Designing a minibinder against a CheY-like response regulator

The target is a CheY-like response regulator from Alphaproteobacteria, and the sequence used may be one domain of it. The site spans two helices and the strand and loop between them, with exposed aromatic and aliphatic side chains bordered by charged ones.

Target sequence: MDDTALAAQTVLIVEDDYYLAFDTADALRDAGAGILGPFPTEEKAMDAIRLGRPSAAVLDINLGNGPSFRLARLLKERGVPFLFLTGYDEEVIPSDLNDALRLQKPIAPREIVASLAWRRQGSA

Starting binder, 64 residues: MSEREYRRYLAIIRAALEAMGDPELKELFFEIMEKWGRGEISVEEAYEEVMRNPRLREVLEAAQ

Folding the sequences together gives this model.
Amino acid sequence: MDDTALAAQTVLIVEDDYYLAFDTADALRDAGAGILGPFPTEEKAMDAIRLGRPSAAVLDINLGNGPSFRLARLLKERGVPFLFLTGYDEEVIPSDLNDALRLQKPIAPREIVASLAWRRQGSA
Amino acid sequence: MSEREYRRYLAIIRAALEAMGDPELKELFFEIMEKWGRGEISVEEAYEEVMRNPRLREVLEAAQ
């Protein structure tokens, strides 16, 4: 993996499985990204983005209180690209967010990094 | 979240990232962070728990 693939990016991570969240954060750091999070809930992430400014996000769709899409809609309004991590079960994503990339768990952190790096190259 | 809470949370995160190679330390950080995530403790209380444990404090201070 190119250790500068995500240079100048700040990636928000919302994931309540700390093993996956921290493995992901470590992989993103190794690719040159700054990390905002990990946060275990949408609400804590919403609080944090008032103070930090992510340029991309990784959002677990299946957090402890069930799926919520308020953060994803806010990121879309702000033009911040994001992807969803999905669980083993089928989760319903609203049609207005259906164009977001979905990566089904179990997922290797390097695949998350690669997906974000591909989006950055496409944006540039 | 206040600016001080944000910075203290980031300090805990940096320490936990540095501890990932040590399964016992990693679990200790994760236990504290899970309590914060469940709303059982504040970020300030989580920071105090880290600082009260010499092993976790050493990691946090080295990561700064």

At the start, binder helix 1 runs from target L51 and A48, across the G37 to F39 loop, to F22 and R29. Helix 2 covers target Y18, Y19 and F22 and reaches P40 and K44. Every structure and every effect on binding described here comes from computation, with no experiment behind it. Each variant is made from the running best and compared with it, beginning with the starting binder.

1. Q: What does M1H, at the binder's N-terminus, do?

A: Predicted affinity falls sharply, and the edit is dropped. The methionine only grazes the target around F39, D47 and L51, yet with histidine the binder cannot be placed reliably. Such light contacts do not explain so large an effect.

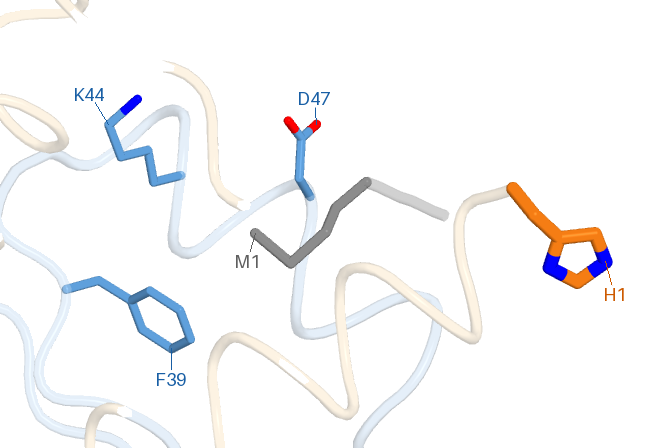
M1H laid onto the earlier pose, with the old side chain gray, the new one orange and target F39, K44 and D47 blue. Only one of the repeated predictions is pictured each time, with dashes for its possible hydrogen bonds; some don't hold up in repeat predictions, and the text doesn't count them.

2. Q: How does L10W+E27L, one edit in each helix, fare?

A: It is predicted to bind much worse and is set aside. Binder L10 has no stable partner, while E27 hydrogen-bonds to target Y19, which a leucine side chain cannot do. The variant has no dependable pose, so either that missing bond or the bulk of tryptophan could be responsible.

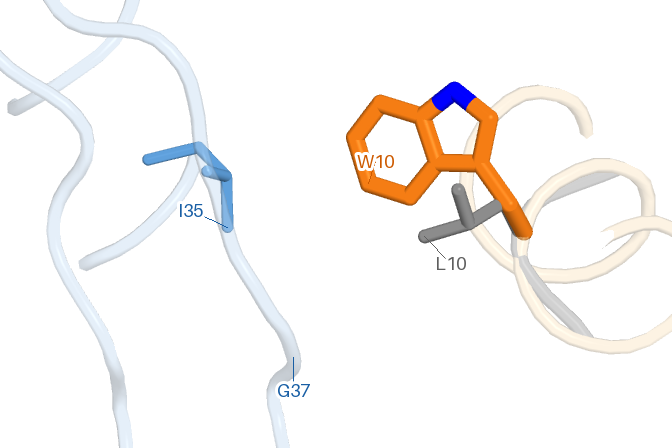
L10W beside target I35 and G37.

3. Q: What follows from I13M+E34R, in helices 1 and 2?

A: Predicted affinity rises greatly, making this the running best. Binder I13 lies against target F22, G37 and P38, and methionine retains the first two. Arginine rests on target Y18 as glutamate did. Elsewhere, binder M1 gains a backbone hydrogen bond to target D47 and contact with A48. A flexible, unbranched methionine may let the helix settle better, but neither edit is tested alone.

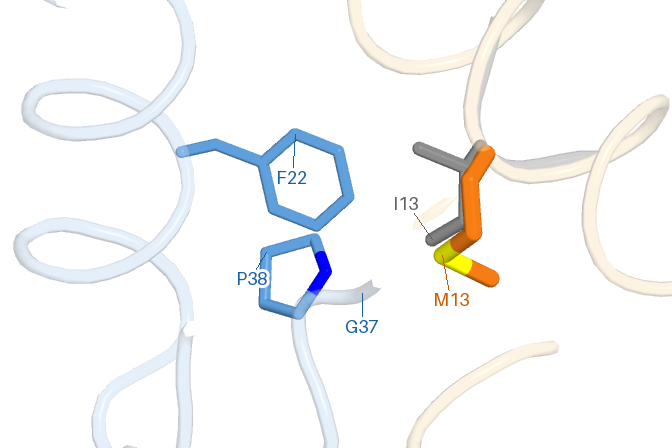
I13M with target F22, G37 and P38.

4. Q: What happens with F30W in helix 2?

A: The variant underperforms badly in silico, so F30 stays. Phenylalanine sits among target Y18, Y19 and F22. Tryptophan leaves Y19 and extends to target D16, A21, P38 and P40, while binder L17 loses target A25 and D26. The larger ring touches more residues but seems to disturb the neighbouring fit.

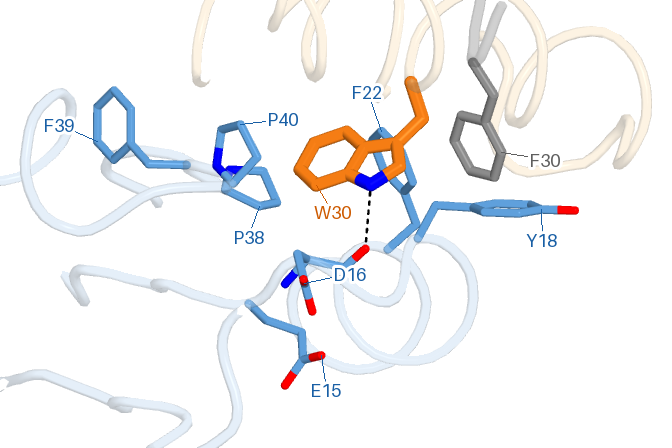
F30W amid target residues including D16, Y18, F22, P38 and P40.

5. Q: How does M1I+E18Q, at the N-terminus and in helix 1, compare?

A: It is far inferior by the score and is not kept. Isoleucine preserves the backbone bond to target D47 but gives up A48. Neutral glutamine cannot maintain the salt bridge from binder E18 to target R29. Either loss could contribute.

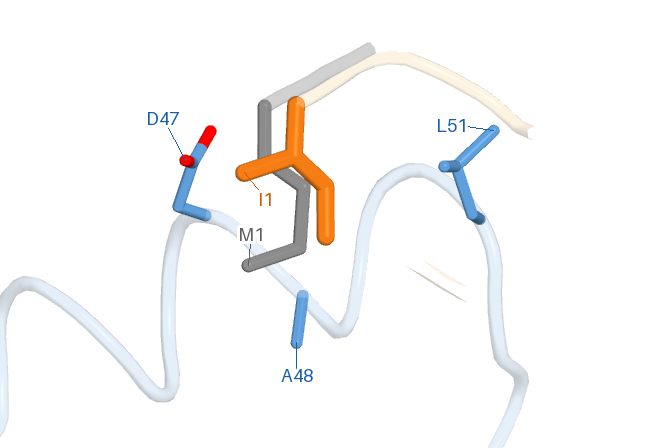
M1I near target D47, A48 and L51.

6. Q: What is the effect of M13Q+E18K, both in helix 1?

A: Predicted affinity decreases, and the running best stands. Polar glutamine only brushes target F22 and G37, where methionine packed. Lysine brings a like charge toward target R29, and the salt bridge disappears. The penalty is smaller than in variant 5, which suggests that the bridge is not the whole explanation there.

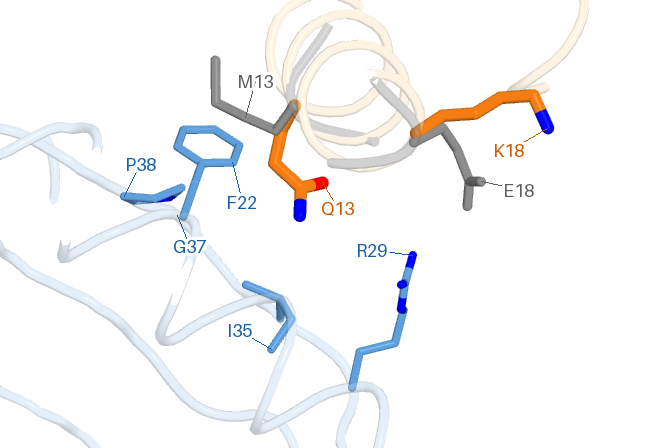
M13Q and E18K with target F22, R29, I35, G37 and P38.

7. Q: Where does Y6F+K26R, in helices 1 and 2, rank?

A: It is predicted to bind better and becomes the running best. Without its hydroxyl, the ring at binder position 6 keeps target L36, L51 and G52 and adds A48, a largely nonpolar patch that plausibly suits phenylalanine. Arginine lies against target Y19, which lysine hardly reached. The gain may come from either or both.

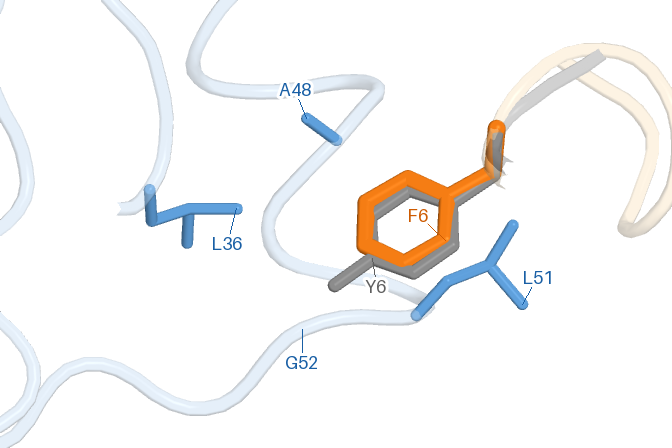
Y6F with target L36, A48, L51 and G52.

8. Q: What does L17H+E18Y do in helix 1?

A: Predicted affinity falls steeply, and both edits are discarded. Binder L17 spans target F22, A25, D26 and R29. Histidine adds a hydrogen bond to D26 but loses R29, and the new tyrosine finds no lasting partner in place of the salt bridge. One new bond apparently cannot offset these losses.

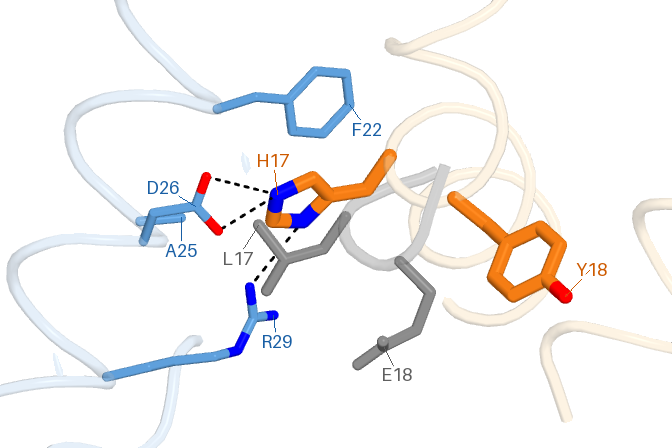
L17H and E18Y with target F22, A25, D26 and R29.

9. Q: How does the design respond to Y9A in helix 1?

A: It is predicted to bind far worse, so Y9 is retained. Tyrosine lies on target G37 and F39 and hydrogen-bonds to the backbone of P38. Alanine holds none of these, and the binder shifts. This single edit suggests that the tyrosine anchors the helix on the target loop.

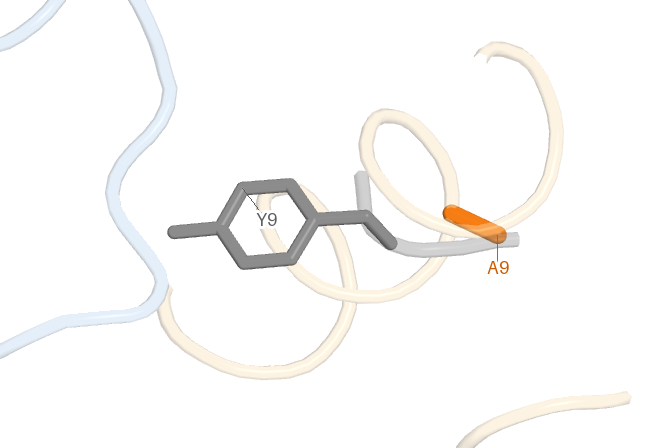
Y9A, with the old binder laid onto the new pose.

10. Q: What comes of M13E+F30R, one edit per helix?

A: The pair underperforms severely in silico and is rejected. Between them, binder M13 and F30 cover target Y18, Y19, F22, G37 and P38. No trustworthy pose emerges for the variant, though burying two charges against this mostly nonpolar surface would probably be costly.

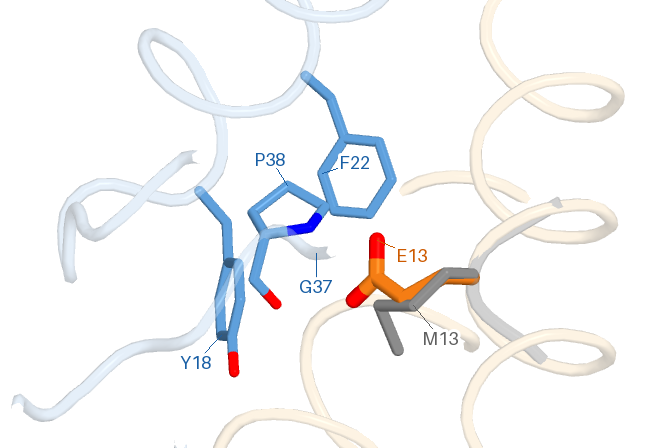
M13E laid onto the earlier pose, with target Y18, F22, G37 and P38.

11. Q: How does F6A+R34N, in helices 1 and 2, perform?

A: Predicted affinity decreases greatly, and neither edit carries forward. Alanine gives up the ring's contacts with target L36, A48 and G52 and scarcely reaches L51. Asparagine still meets target Y18, so the uncovered hydrophobic patch is the likelier cause.

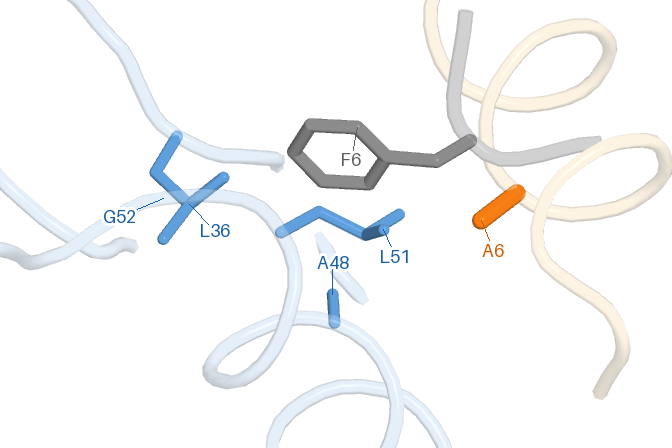
F6A beside target L36, A48, L51 and G52.

12. Q: What does F30Y change in helix 2?

A: Predicted affinity is about the same, and the running best keeps F30. Tyrosine contacts the same target Y18, Y19 and F22. This aromatic cluster appears to accommodate an added hydroxyl, although it takes poorly to the larger ring of tryptophan.

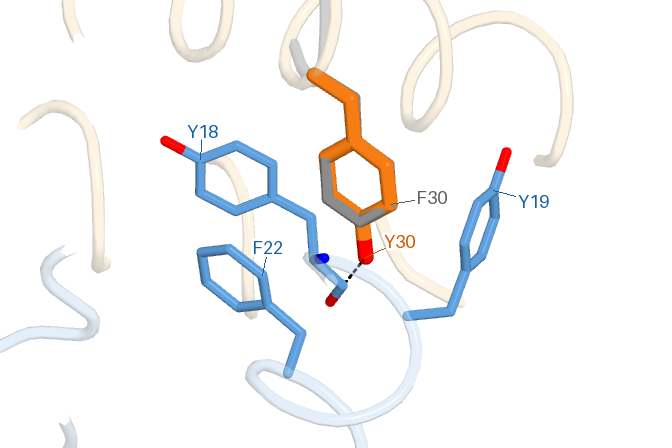
F30Y among target Y18, Y19 and F22.

13. Q: What is the result of L17F+W36Y, in helices 1 and 2?

A: The variant is inferior by the score and is left behind. Phenylalanine loses target A25, and the neighbouring salt bridge from binder E18 to target R29 breaks. Tyrosine keeps target P40 and K44 but lacks tryptophan's contact with F39 and its backbone hydrogen bond to K44. Both swaps may fit less closely.

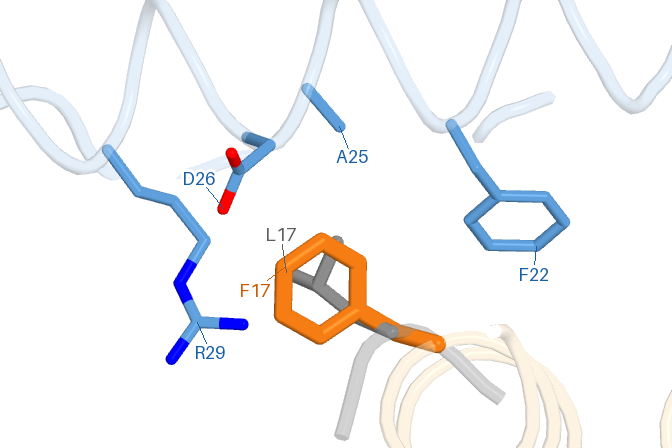
L17F with target F22, A25, D26 and R29.

14. Q: How does E3Q+W36L, early in helix 1 and late in helix 2, turn out?

A: It is predicted to bind worse, leaving the running best unchanged. Binder position 3 skims target L51 with either side chain. Leucine at 36 loses target F39 and P40 and only just reaches K44, which points to the missing broad ring as the probable cause.

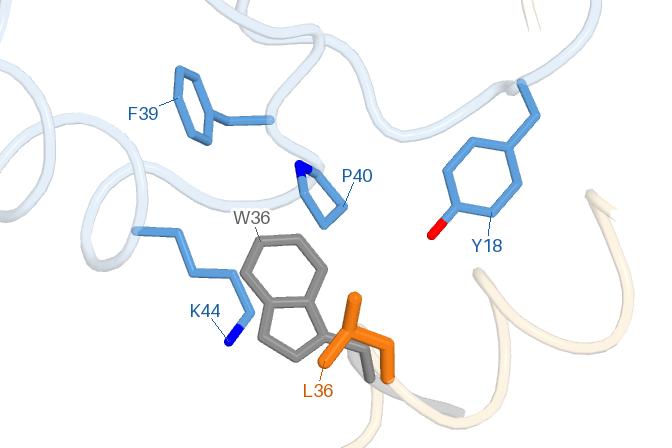
W36L near target Y18, F39, P40 and K44.

15. Q: What happens with M13L+M33G, in helices 1 and 2?

A: Predicted affinity falls a long way, so both methionines stay. The binder adopts a different pose, in which leucine has no persistent target contact. Glycine loses methionine's packing against target Y18 and F22, and its backbone bond goes to Y19 instead of Y18. Glycine can also destabilize a helix, but the two edits' effects cannot be separated.

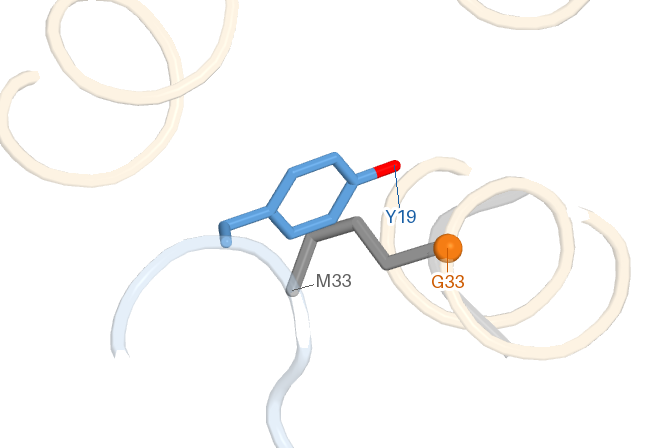
M33G and target Y19, with the old binder laid onto the new pose.

16. Q: How does M1Y+F30L, at the N-terminus and in helix 2, rank?

A: It underperforms by a wide margin in silico and is dropped. Tyrosine trades the backbone bond to target D47 for packing on F39, D47 and A48 and a bond to the K44 backbone. Leucine keeps target Y18 and Y19 but loses F22. Extra contacts at the edge may be unable to replace an aromatic ring at the centre.

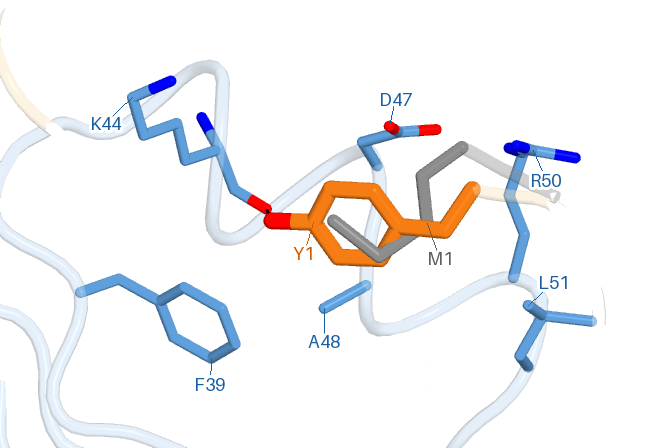
M1Y with target F39, K44, D47, A48, R50 and L51.

17. Q: What is the effect of L10Q in helix 1?

A: Predicted affinity increases, and the variant becomes the running best. Leucine makes only glancing contact with target L36 and G37. Glutamine packs against L36 and hydrogen-bonds to the backbone of target I35 and G37. Its amide can both donate and accept, so it probably satisfies exposed backbone groups that leucine cannot.

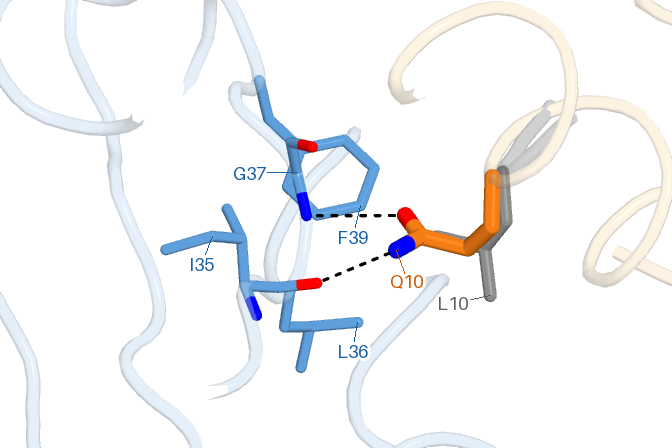
L10Q beside target I35, L36, G37 and F39.

18. Q: What follows from F6H+E27V, one edit in each helix?

A: The pair is far inferior by the score and is not adopted. The smaller, more polar histidine holds target L36 and L51 but loses A48 and G52. Valine removes the hydrogen bond to target Y19. Either could matter, since each weakens a different end of the interface.

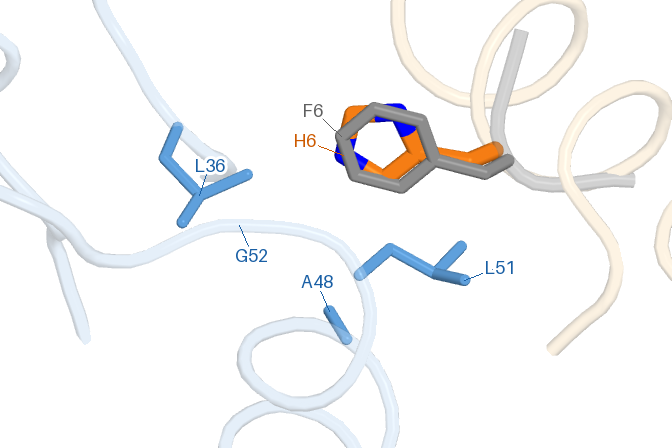
F6H near target L36, A48, L51 and G52.

19. Q: How does M13E+A16S, both in helix 1, fare?

A: It is predicted to bind much worse and is discarded. Glutamate moves from methionine's place on target G37 and P38 to I35, and binder Q10 loses its bond to I35 and its contact with target L36. Serine touches target F22 as alanine did, making the new charge the more likely cause.

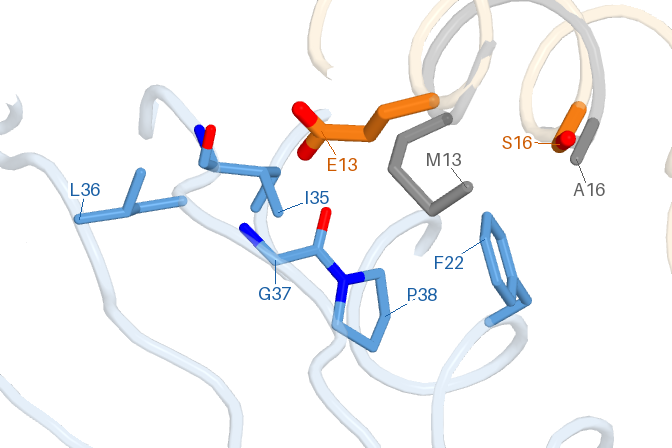
M13E and A16S with target F22, I35, L36, G37 and P38.

The overall best is variant 17, which carries Y6F+L10Q+I13M+K26R+E34R. It is predicted to bind far better than the start, and its interface is modelled with confidence.

Final sequence: MSEREFRRYQAIMRAALEAMGDPELRELFFEIMRKWGRGEISVEEAYEEVMRNPRLREVLEAAQ

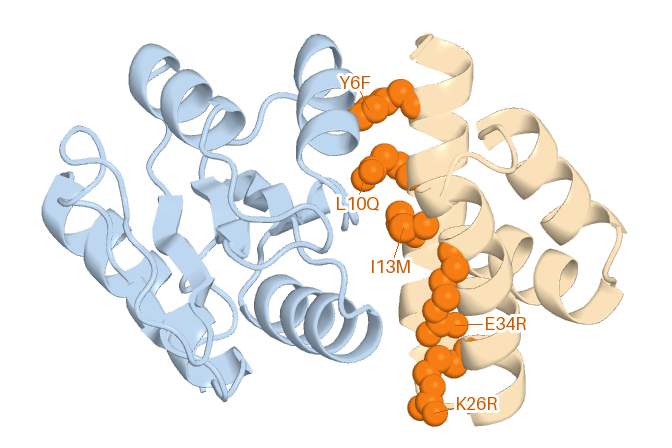
The final complex, with the target pale blue, the binder pale orange and side chains that differ from the start as orange spheres.

Against this target, the predictions favor a closely fitted nonpolar face with a few well-placed polar groups. On binder helix 1, they favor phenylalanine at 6 for the patch around target L36 and L51, with tyrosine at 9 and glutamine at 10 bonding to the target backbone between I35 and P38. Methionine suits position 13 over the target loop, leucine suits 17 beside target F22 and A25, and glutamate at 18 pairs with target R29.

On helix 2, they favor phenylalanine or tyrosine at 30 and methionine at 33 against the cluster of target Y18, Y19 and F22. Binder R26, E27 and R34 line its rim, and tryptophan at 36 covers target F39, P40 and K44. The preferences at binder positions 9, 10 and 30, and for methionine over histidine at 1, rest on single edits; the others are inferred from pairs.

The predictions argue against shrinking the aromatics at 6, 9 and 36, putting tryptophan at 30, placing charge at 13 or 30, using glycine at 33, and giving up the salt bridge to target R29. A side chain that touches more residues does not necessarily raise predicted affinity, especially when its neighbours lose their own contacts.